The target is a WGR domain-containing protein from an unclassified Caudoviricetes virus: MTHMREYKPRRASKRWLDGDCPAGVLAIFDNPKFGDRYTVFYAEVITYEGDRHKYIGYRGMSAAPCDPQGVGLYSEMEAHAAANYRYFNSKKACKWTDLPEAVKNLVRHDLAKDTPPMKLKETE

The starting design is an 87-residue minibinder: MKKNSLAKLKVIKPDGSSVTAKARIKGAKPNRLLANIIDEDGNEASIAFRPEYIRKLEFDEDKIKLIVYDDYTNKNVTLEFERIEEQ

A model of the two together, with the target as the first chain:
Amino acid sequence: MTHMREYKPRRASKRWLDGDCPAGVLAIFDNPKFGDRYTVFYAEVITYEGDRHKYIGYRGMSAAPCDPQGVGLYSEMEAHAAANYRYFNSKKACKWTDLPEAVKNLVRHDLAKDTPPMKLKETE
Amino acid sequence: MKKNSLAKLKVIKPDGSSVTAKARIKGAKPNRLLANIIDEDGNEASIAFRPEYIRKLEFDEDKIKLIVYDDYTNKNVTLEFERIEEQ
């Protein structure tokens, strides 16, 4: 499967576009229910050959993302599902400046990452 | 496993700890799984992974095993889906 990533400028409301928020951040939600305190959506639009859907990258994380147990996997969501999530969670929208510094650092890591992971194969 | 099947998801972290969740399978391809995670209120959130992060994806009639590379910790996480009888 071949994929192509398009990086688009922020198009979120001015709450997400304060001067310090990285351009690659699309939306941030603060949902203190259960373990994933924050959900960050990225502006990256991902398409795959042979798949008509568009995908948005996102990651759920705790307030202490340096703890390996407090970090969700970097994931992708169909763009329509991401739009639904943002609609139903609009009251939990969160500003960049309200994020803990450790969470900001994880977001900066995600935005800087461009290298595909090594495939992990075990010799049997 | 058929599209829209309900499943119990077990997420096994590198330290051996695990968490469980309820999931619905939305689509399966040889190198990509689409699923929704279902919360306690019945809300569903879509989840998928970049193909280059998928280390293993195996499925049969009632089970799916997915191993995903976590690019933040540089370790693998195992997701096991087991089909649930619809109520």
């Amino acid at each position: 499967m071949t994929h192509m990533r398009e990086y688009k400028p922020r198009r979120a409301s001015k709450r997400w576009l304060d001067g310090d928020c990285p351009a690659g951040v699309l939306a941030i939600f603060d949902n203190p229910k259960f373990g994933d305190r924050y959900t960050v959506f990225y502006a990256e639009v991902i398409t795959y050959e042979g798949d008509r859907h568009k995908y948005i990258g996102y990651r759920g994380m705790s307030a202490a993302p340096c703890d390996p147990q407090g970090v969700g996997l970097y994931s992708e969501m169909e763009a329509h599902a991401a739009a639904n999530y943002r609609y139903f969670n609009s009251k939990k929208a969160c500003k960049w400046t309200d994020l803990p510094e450790a969470v900001k650092n994880l977001v900066r890591h995600d935005l800087a990452k461009d290298t595909p992971p090594m495939k992990l194969k075990e010799t049997e | 496993m058929k599209k829209n099947s309900l499943a119990k998801l077990k997420v096994i972290k590198p330290d051996g700890s695990s968490v469980t969740a309820k999931a619905r399978i939305k689509g399966a391809k040889p190198n990509r799984l689409l699923a929704n995670i279902i919360d306690e209120d019945g809300n569903e959130a879509s989840i998928a992974f970049r193909p280059e992060y998928i280390r293993k994806l195996e499925f049969d009639e009632d089970k799916i095993k997915l191993i995903v590379y976590d690019d933040y910790t540089n370790k693998n996480v195992t997701l096991e889906f087991e089909r649930i009888e619809e109520q």

The site centres on the target's strands around Y58 and E76. Binder A48 pairs backbone to backbone with target E76, which also forms salt bridges with binder R32 and R50. Binder F49, V68 and V77 gather around target L73, while binder D70 and D71 pair with target R59.

Every structure and binding outcome here is computed rather than measured. Each mutant is built on and compared with the working design, meaning the best so far, and swaps always refer to the binder.

## Mutant 1: A48S, R50L

The A48S/R50L mutant is predicted to bind less tightly than the starting design. S48 still hydrogen bonds to the backbone of target E76. L50 rests against target Y74 and E76 but loses arginine's salt bridges to E44 and E76, probably a poor trade beside two acidic side chains.

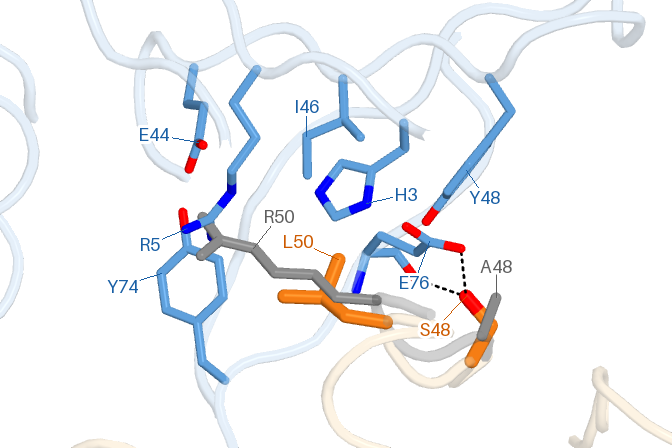
R50L and A48S near target E44, Y74 and E76, with old side chains gray, new ones orange and target residues blue. Each close-up shows one of several predicted models, with close polar atoms joined by dashes; the text follows the consensus of the predictions, so the two can differ.

## Mutant 2: N76H, V77I

In the N76H/V77I mutant, predicted recognition of the target is poorer. Binder position 76 makes no steady contact either way, and I77 still meets target L73. However, the binder shifts, separating its D70 from target L73 and breaking its D71 salt bridge to target R59.

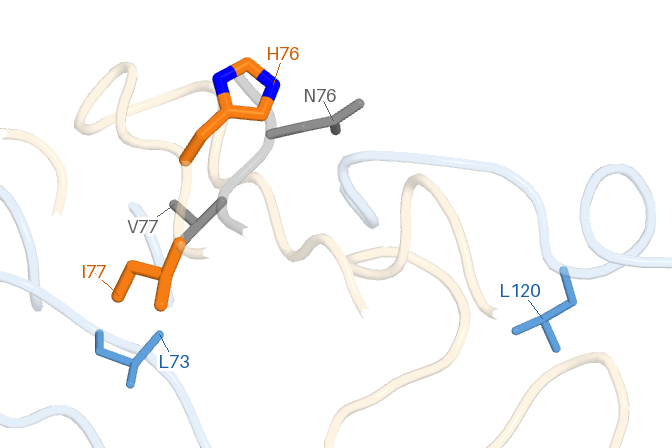
V77I and N76H, shown with target L73 and L120.

## Mutant 3: R32W, N76M

When you put R32W and N76M into the binder, expected affinity falls sharply. No reliable pose emerges, so only the old contacts offer clues. Binder N76 has no steady partner, whereas R32 hydrogen bonds to target Y48 and pairs with E76, a charge interaction tryptophan cannot supply.

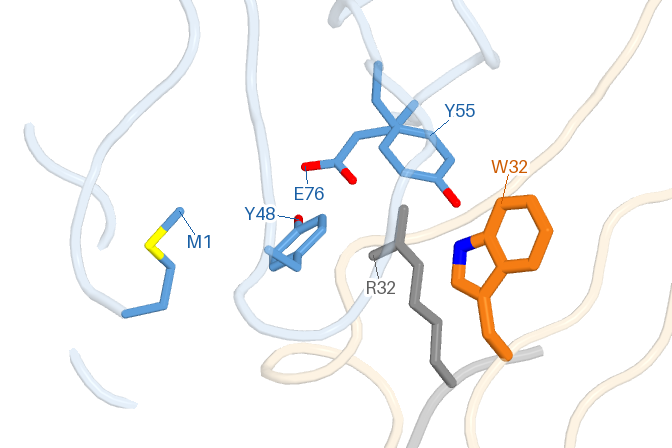
R32W with target Y48, Y55 and E76.

## Mutant 4: F49Q, R55Y

Compared with the working design, F49Q plus R55Y produces much looser modelled binding. The mutant cannot be placed with confidence. Before the swaps, binder F49 lies against target L73 and S75, and binder R55 against target L120. Polar glutamine may suit the greasy L73 patch badly, though either swap could be responsible.

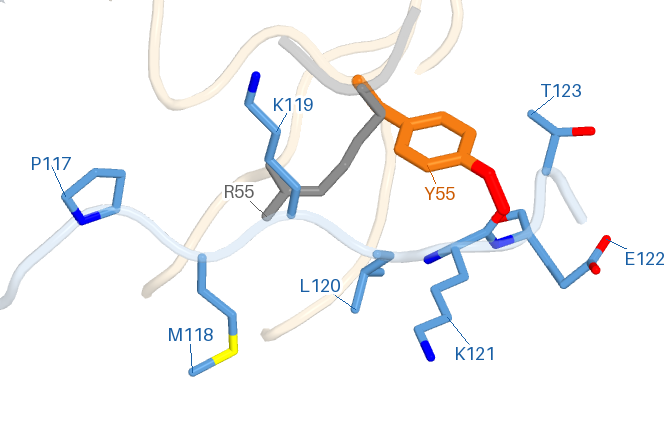
R55Y beside the target stretch from P117 to T123.

## Mutant 5: D71I, L79F

Predicted binding with D71I and L79F worsens greatly. The new pose is uncertain, but isoleucine cannot reproduce binder D71's salt bridge to target R59. Binder L79 only grazes target L73, and a bulkier ring there might add crowding.

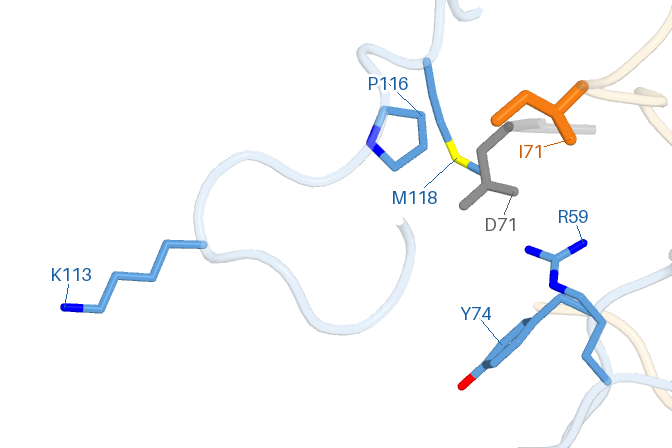
D71I with target R59, Y74 and K113.

## Mutant 6: A45F, T78I

The A45F/T78I mutant is predicted to form a tighter complex than the working design. Binder A45, on strand 4, has no steady contact, but F45 reaches target Y58, M77 and Y85. Two aromatic rings and a methionine make good company for phenylalanine. Binder position 78 has no steady contact before or after, so F45 is the likelier contributor, although it is not tested alone. Both swaps join the working design.

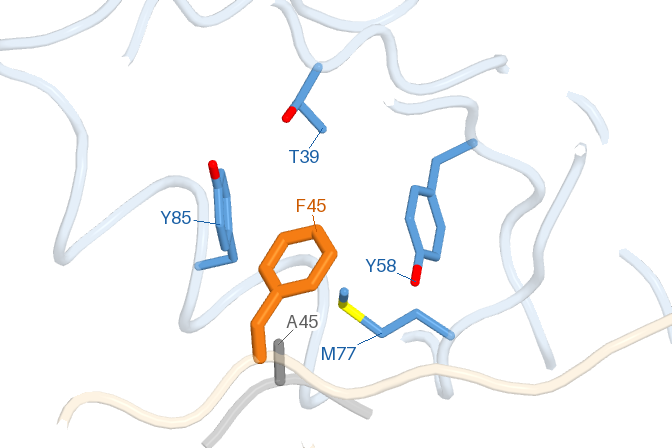
A45F with target T39, Y58, M77 and Y85.

## Mutant 7: N31M, A48H

In the N31M/A48H mutant, computed recognition is far poorer. Binder position 31 loses a faint contact with target M1. H48 keeps the backbone pairing and adds contacts with target Y48, Y55 and E76. Meanwhile, binder R32 gives up its hydrogen bond, packing and salt bridge with those same residues and turns to target D51. Histidine seems to gain its contacts at a neighbour's expense.

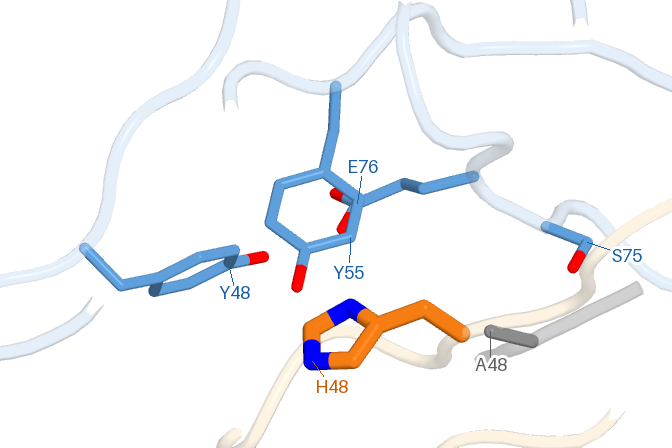
A48H among target Y48, Y55, S75 and E76.

## Mutant 8: A48S, D70I

Put in A48S and D70I, and predicted affinity drops steeply. There is no dependable pose to inspect. Isoleucine removes the charge that binder D70 offers target R59, while serine adds a hydroxyl where the binder's backbone meets target E76. Either could hurt.

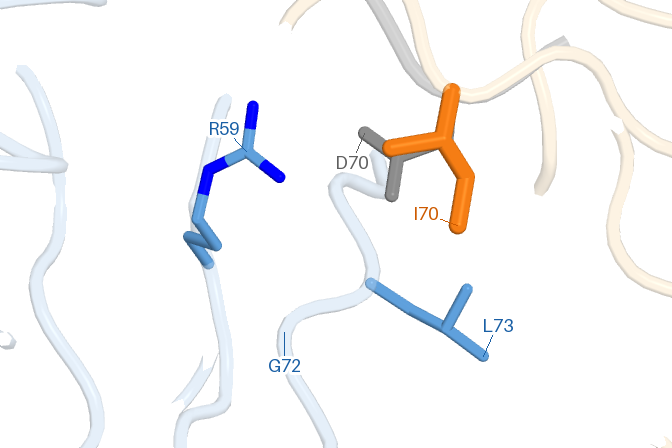
D70I with target R59, G72 and L73.

## Mutant 9: K13Y, I47L

K13Y with I47L produces looser predicted binding than the working design. Binder K13 hydrogen bonds to the target backbone at D67, P68 and G70, whereas Y13 just leans on target P68 and Q69. That loop may prefer lysine's flexible hydrogen bond donor. Binder position 47 stays in marginal contact, and binder R32 comes off target Y55.

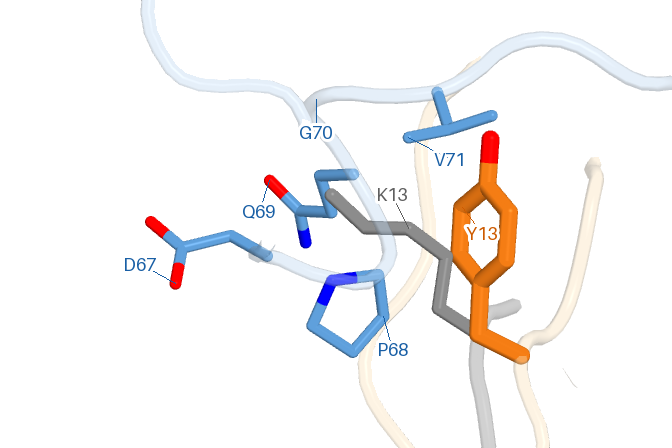
K13Y beside the target loop from D67 to V71.

## Mutant 10: K29R, S46P

Modelled binding with K29R and S46P improves. P46 retains the backbone hydrogen bond to target Y58 and adds nonpolar contact with M77, and its ring may also stiffen the binder's backbone. R29 only brushes target D51, and binder R32 loses its hydrogen bond to target Y48. The contacts do not settle which swap helps, and both carry forward.

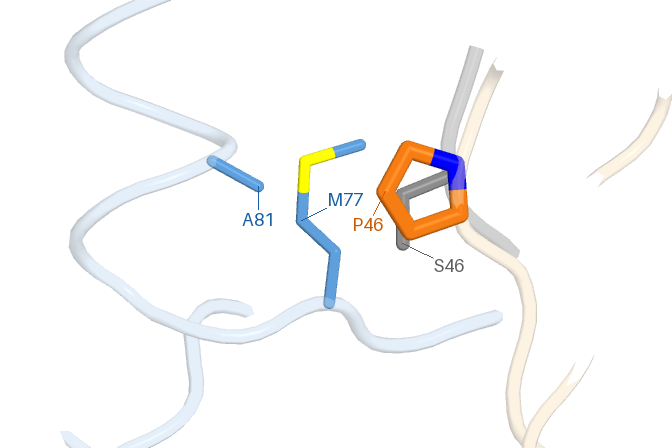
S46P with target M77 and A81.

## Mutant 11: I47T, D71M

The I47T/D71M mutant is expected to bind far less tightly than the working design. T47 gains a hydrogen bond to target Y58, but M71 loses the salt bridge to target R59 and backbone hydrogen bonds to H109 and K113. The pose shifts, and binder P46 loses its own bond to target Y58. The losses apparently outweigh the gain.

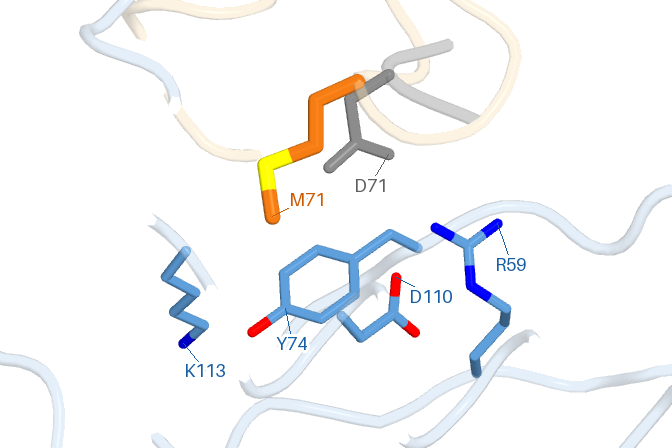
D71M with target R59, D110 and K113.

## Mutant 12: Y69L, D70N

In the Y69L/D70N mutant, predicted recognition is better. N70 exchanges the salt bridge with target R59 for a hydrogen bond and also bonds to the target backbone at V71 and G72. An amide can donate hydrogen bonds as well as accept them, which may suit this loop. L69 only skims target L73. The pose shifts, with binder Y72 reaching target C66 and binder D71 losing its backbone bond to target H109. Both swaps are kept.

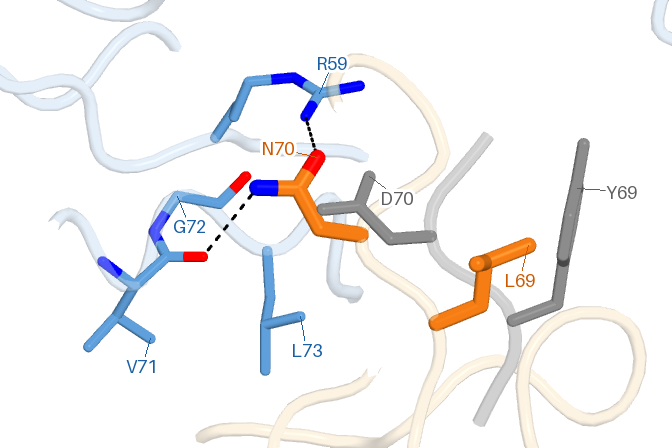
D70N and Y69L with target R59, V71, G72 and L73.

## Mutant 13: P14V, P46S

When you put P14V and P46S into the binder, predicted affinity roughly holds. V14 sits against target P68 as proline does. S46 keeps the backbone bond to target Y58 but loses M77, while binder K13 and R29 pick up contacts elsewhere. Proline at 46 therefore looks dispensable, at least in this pairing. The working design stays unchanged.

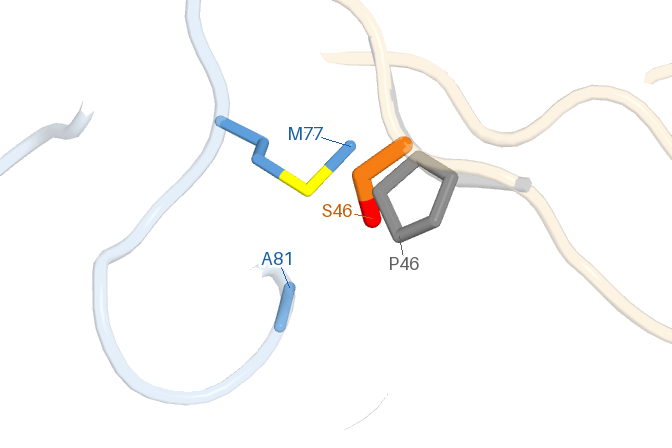
P46S with target M77 and A81.

## Mutant 14: A48H, D71E

Against the working design, A48H plus D71E gives much looser computed binding. No trustworthy pose results. Histidine may crowd the spot where binder A48 meets target Y55 and E76. Glutamate preserves binder D71's charge, but its extra length could misalign it with target R59 or bring it nearer the acidic D110.

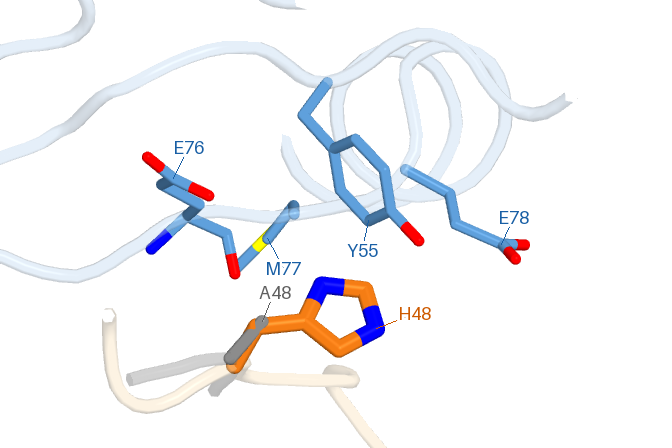
A48H with target Y55, E76, M77 and E78.

## Mutant 15: D15H, A48S

Binding with D15H and A48S is predicted to worsen greatly. Binder position 15 touches target Q69 either way. S48 maintains the backbone pairing but loses alanine's packing against target Y55 and E76, and binder I47 comes away from target S75. Even a small polar addition may disturb this close fit.

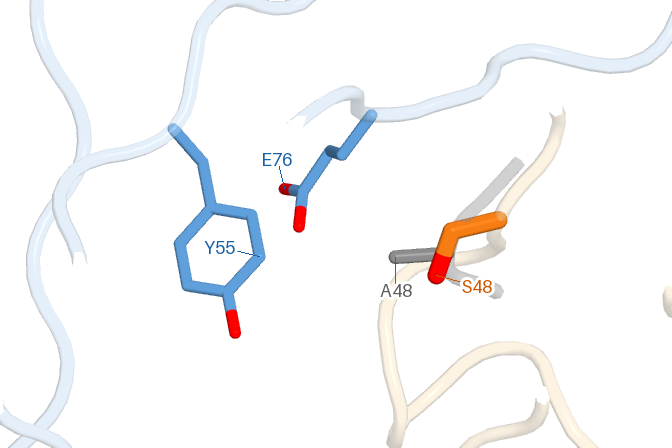
A48S with target Y55 and E76.

## Mutant 16: A48S, V68I

The A48S/V68I complex is predicted to be far weaker than the working design's. Its geometry is uncertain. I68 adds bulk where binder V68 meets target L73, but serine at 48 is also suspect, since every mutant carrying it fares worse.

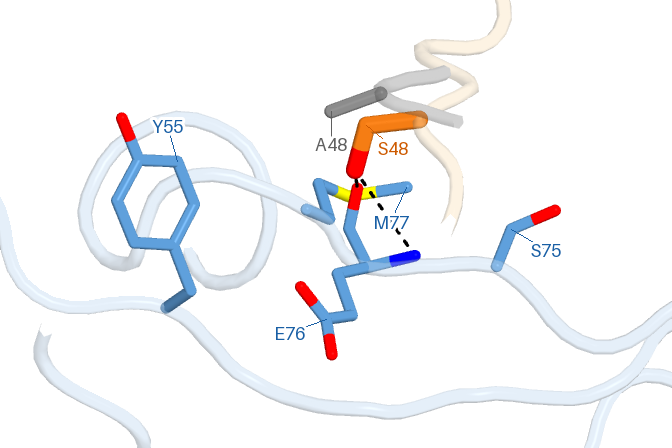
A48S with target Y55, S75, E76 and M77.

## The resulting design

The best design overall is mutant 12, which carries K29R, A45F, S46P, Y69L, D70N and T78I. It has a confidently modelled interface and is predicted to bind far better than the start.

Its sequence is: MKKNSLAKLKVIKPDGSSVTAKARIKGARPNRLLANIIDEDGNEFPIAFRPEYIRKLEFDEDKIKLIVLNDYTNKNVILEFERIEEQ

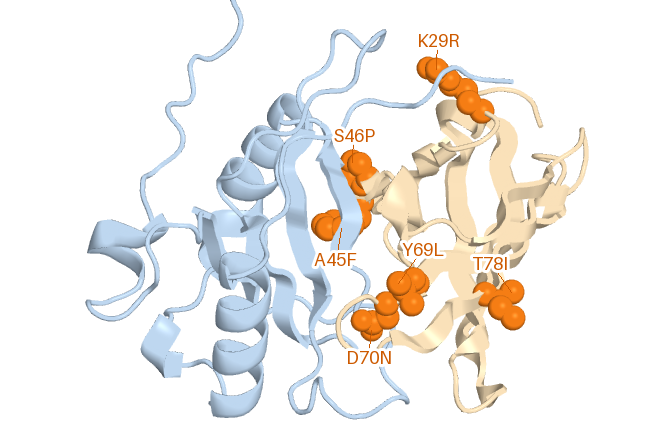
The whole final complex, with the target pale blue, the binder pale orange and side chains that differ from the start as orange spheres.

Since the swaps come in pairs, preferences at single positions are inferences. The predictions favor a binder strand that hydrogen bonds through its backbone to target Y58 and E76. On that strand, they favor an aromatic ring at 45 against target Y58, M77 and Y85, proline or serine at 46, and a small, nonpolar alanine at 48.

Around target R59, they favor a neutral amide at binder 70 and aspartate at 71. The best design also keeps hydrophobic F49, V68 and V77 around target L73, arginines at 32 and 50 for target E76, and lysine at 13 for the target backbone near Q69.

The predictions argue against serine or histidine at binder 48, replacing binder D71, and trading charged contacts for hydrophobic ones. Extra bulk or polarity in the hydrophobic cluster around target L73 also looks best avoided.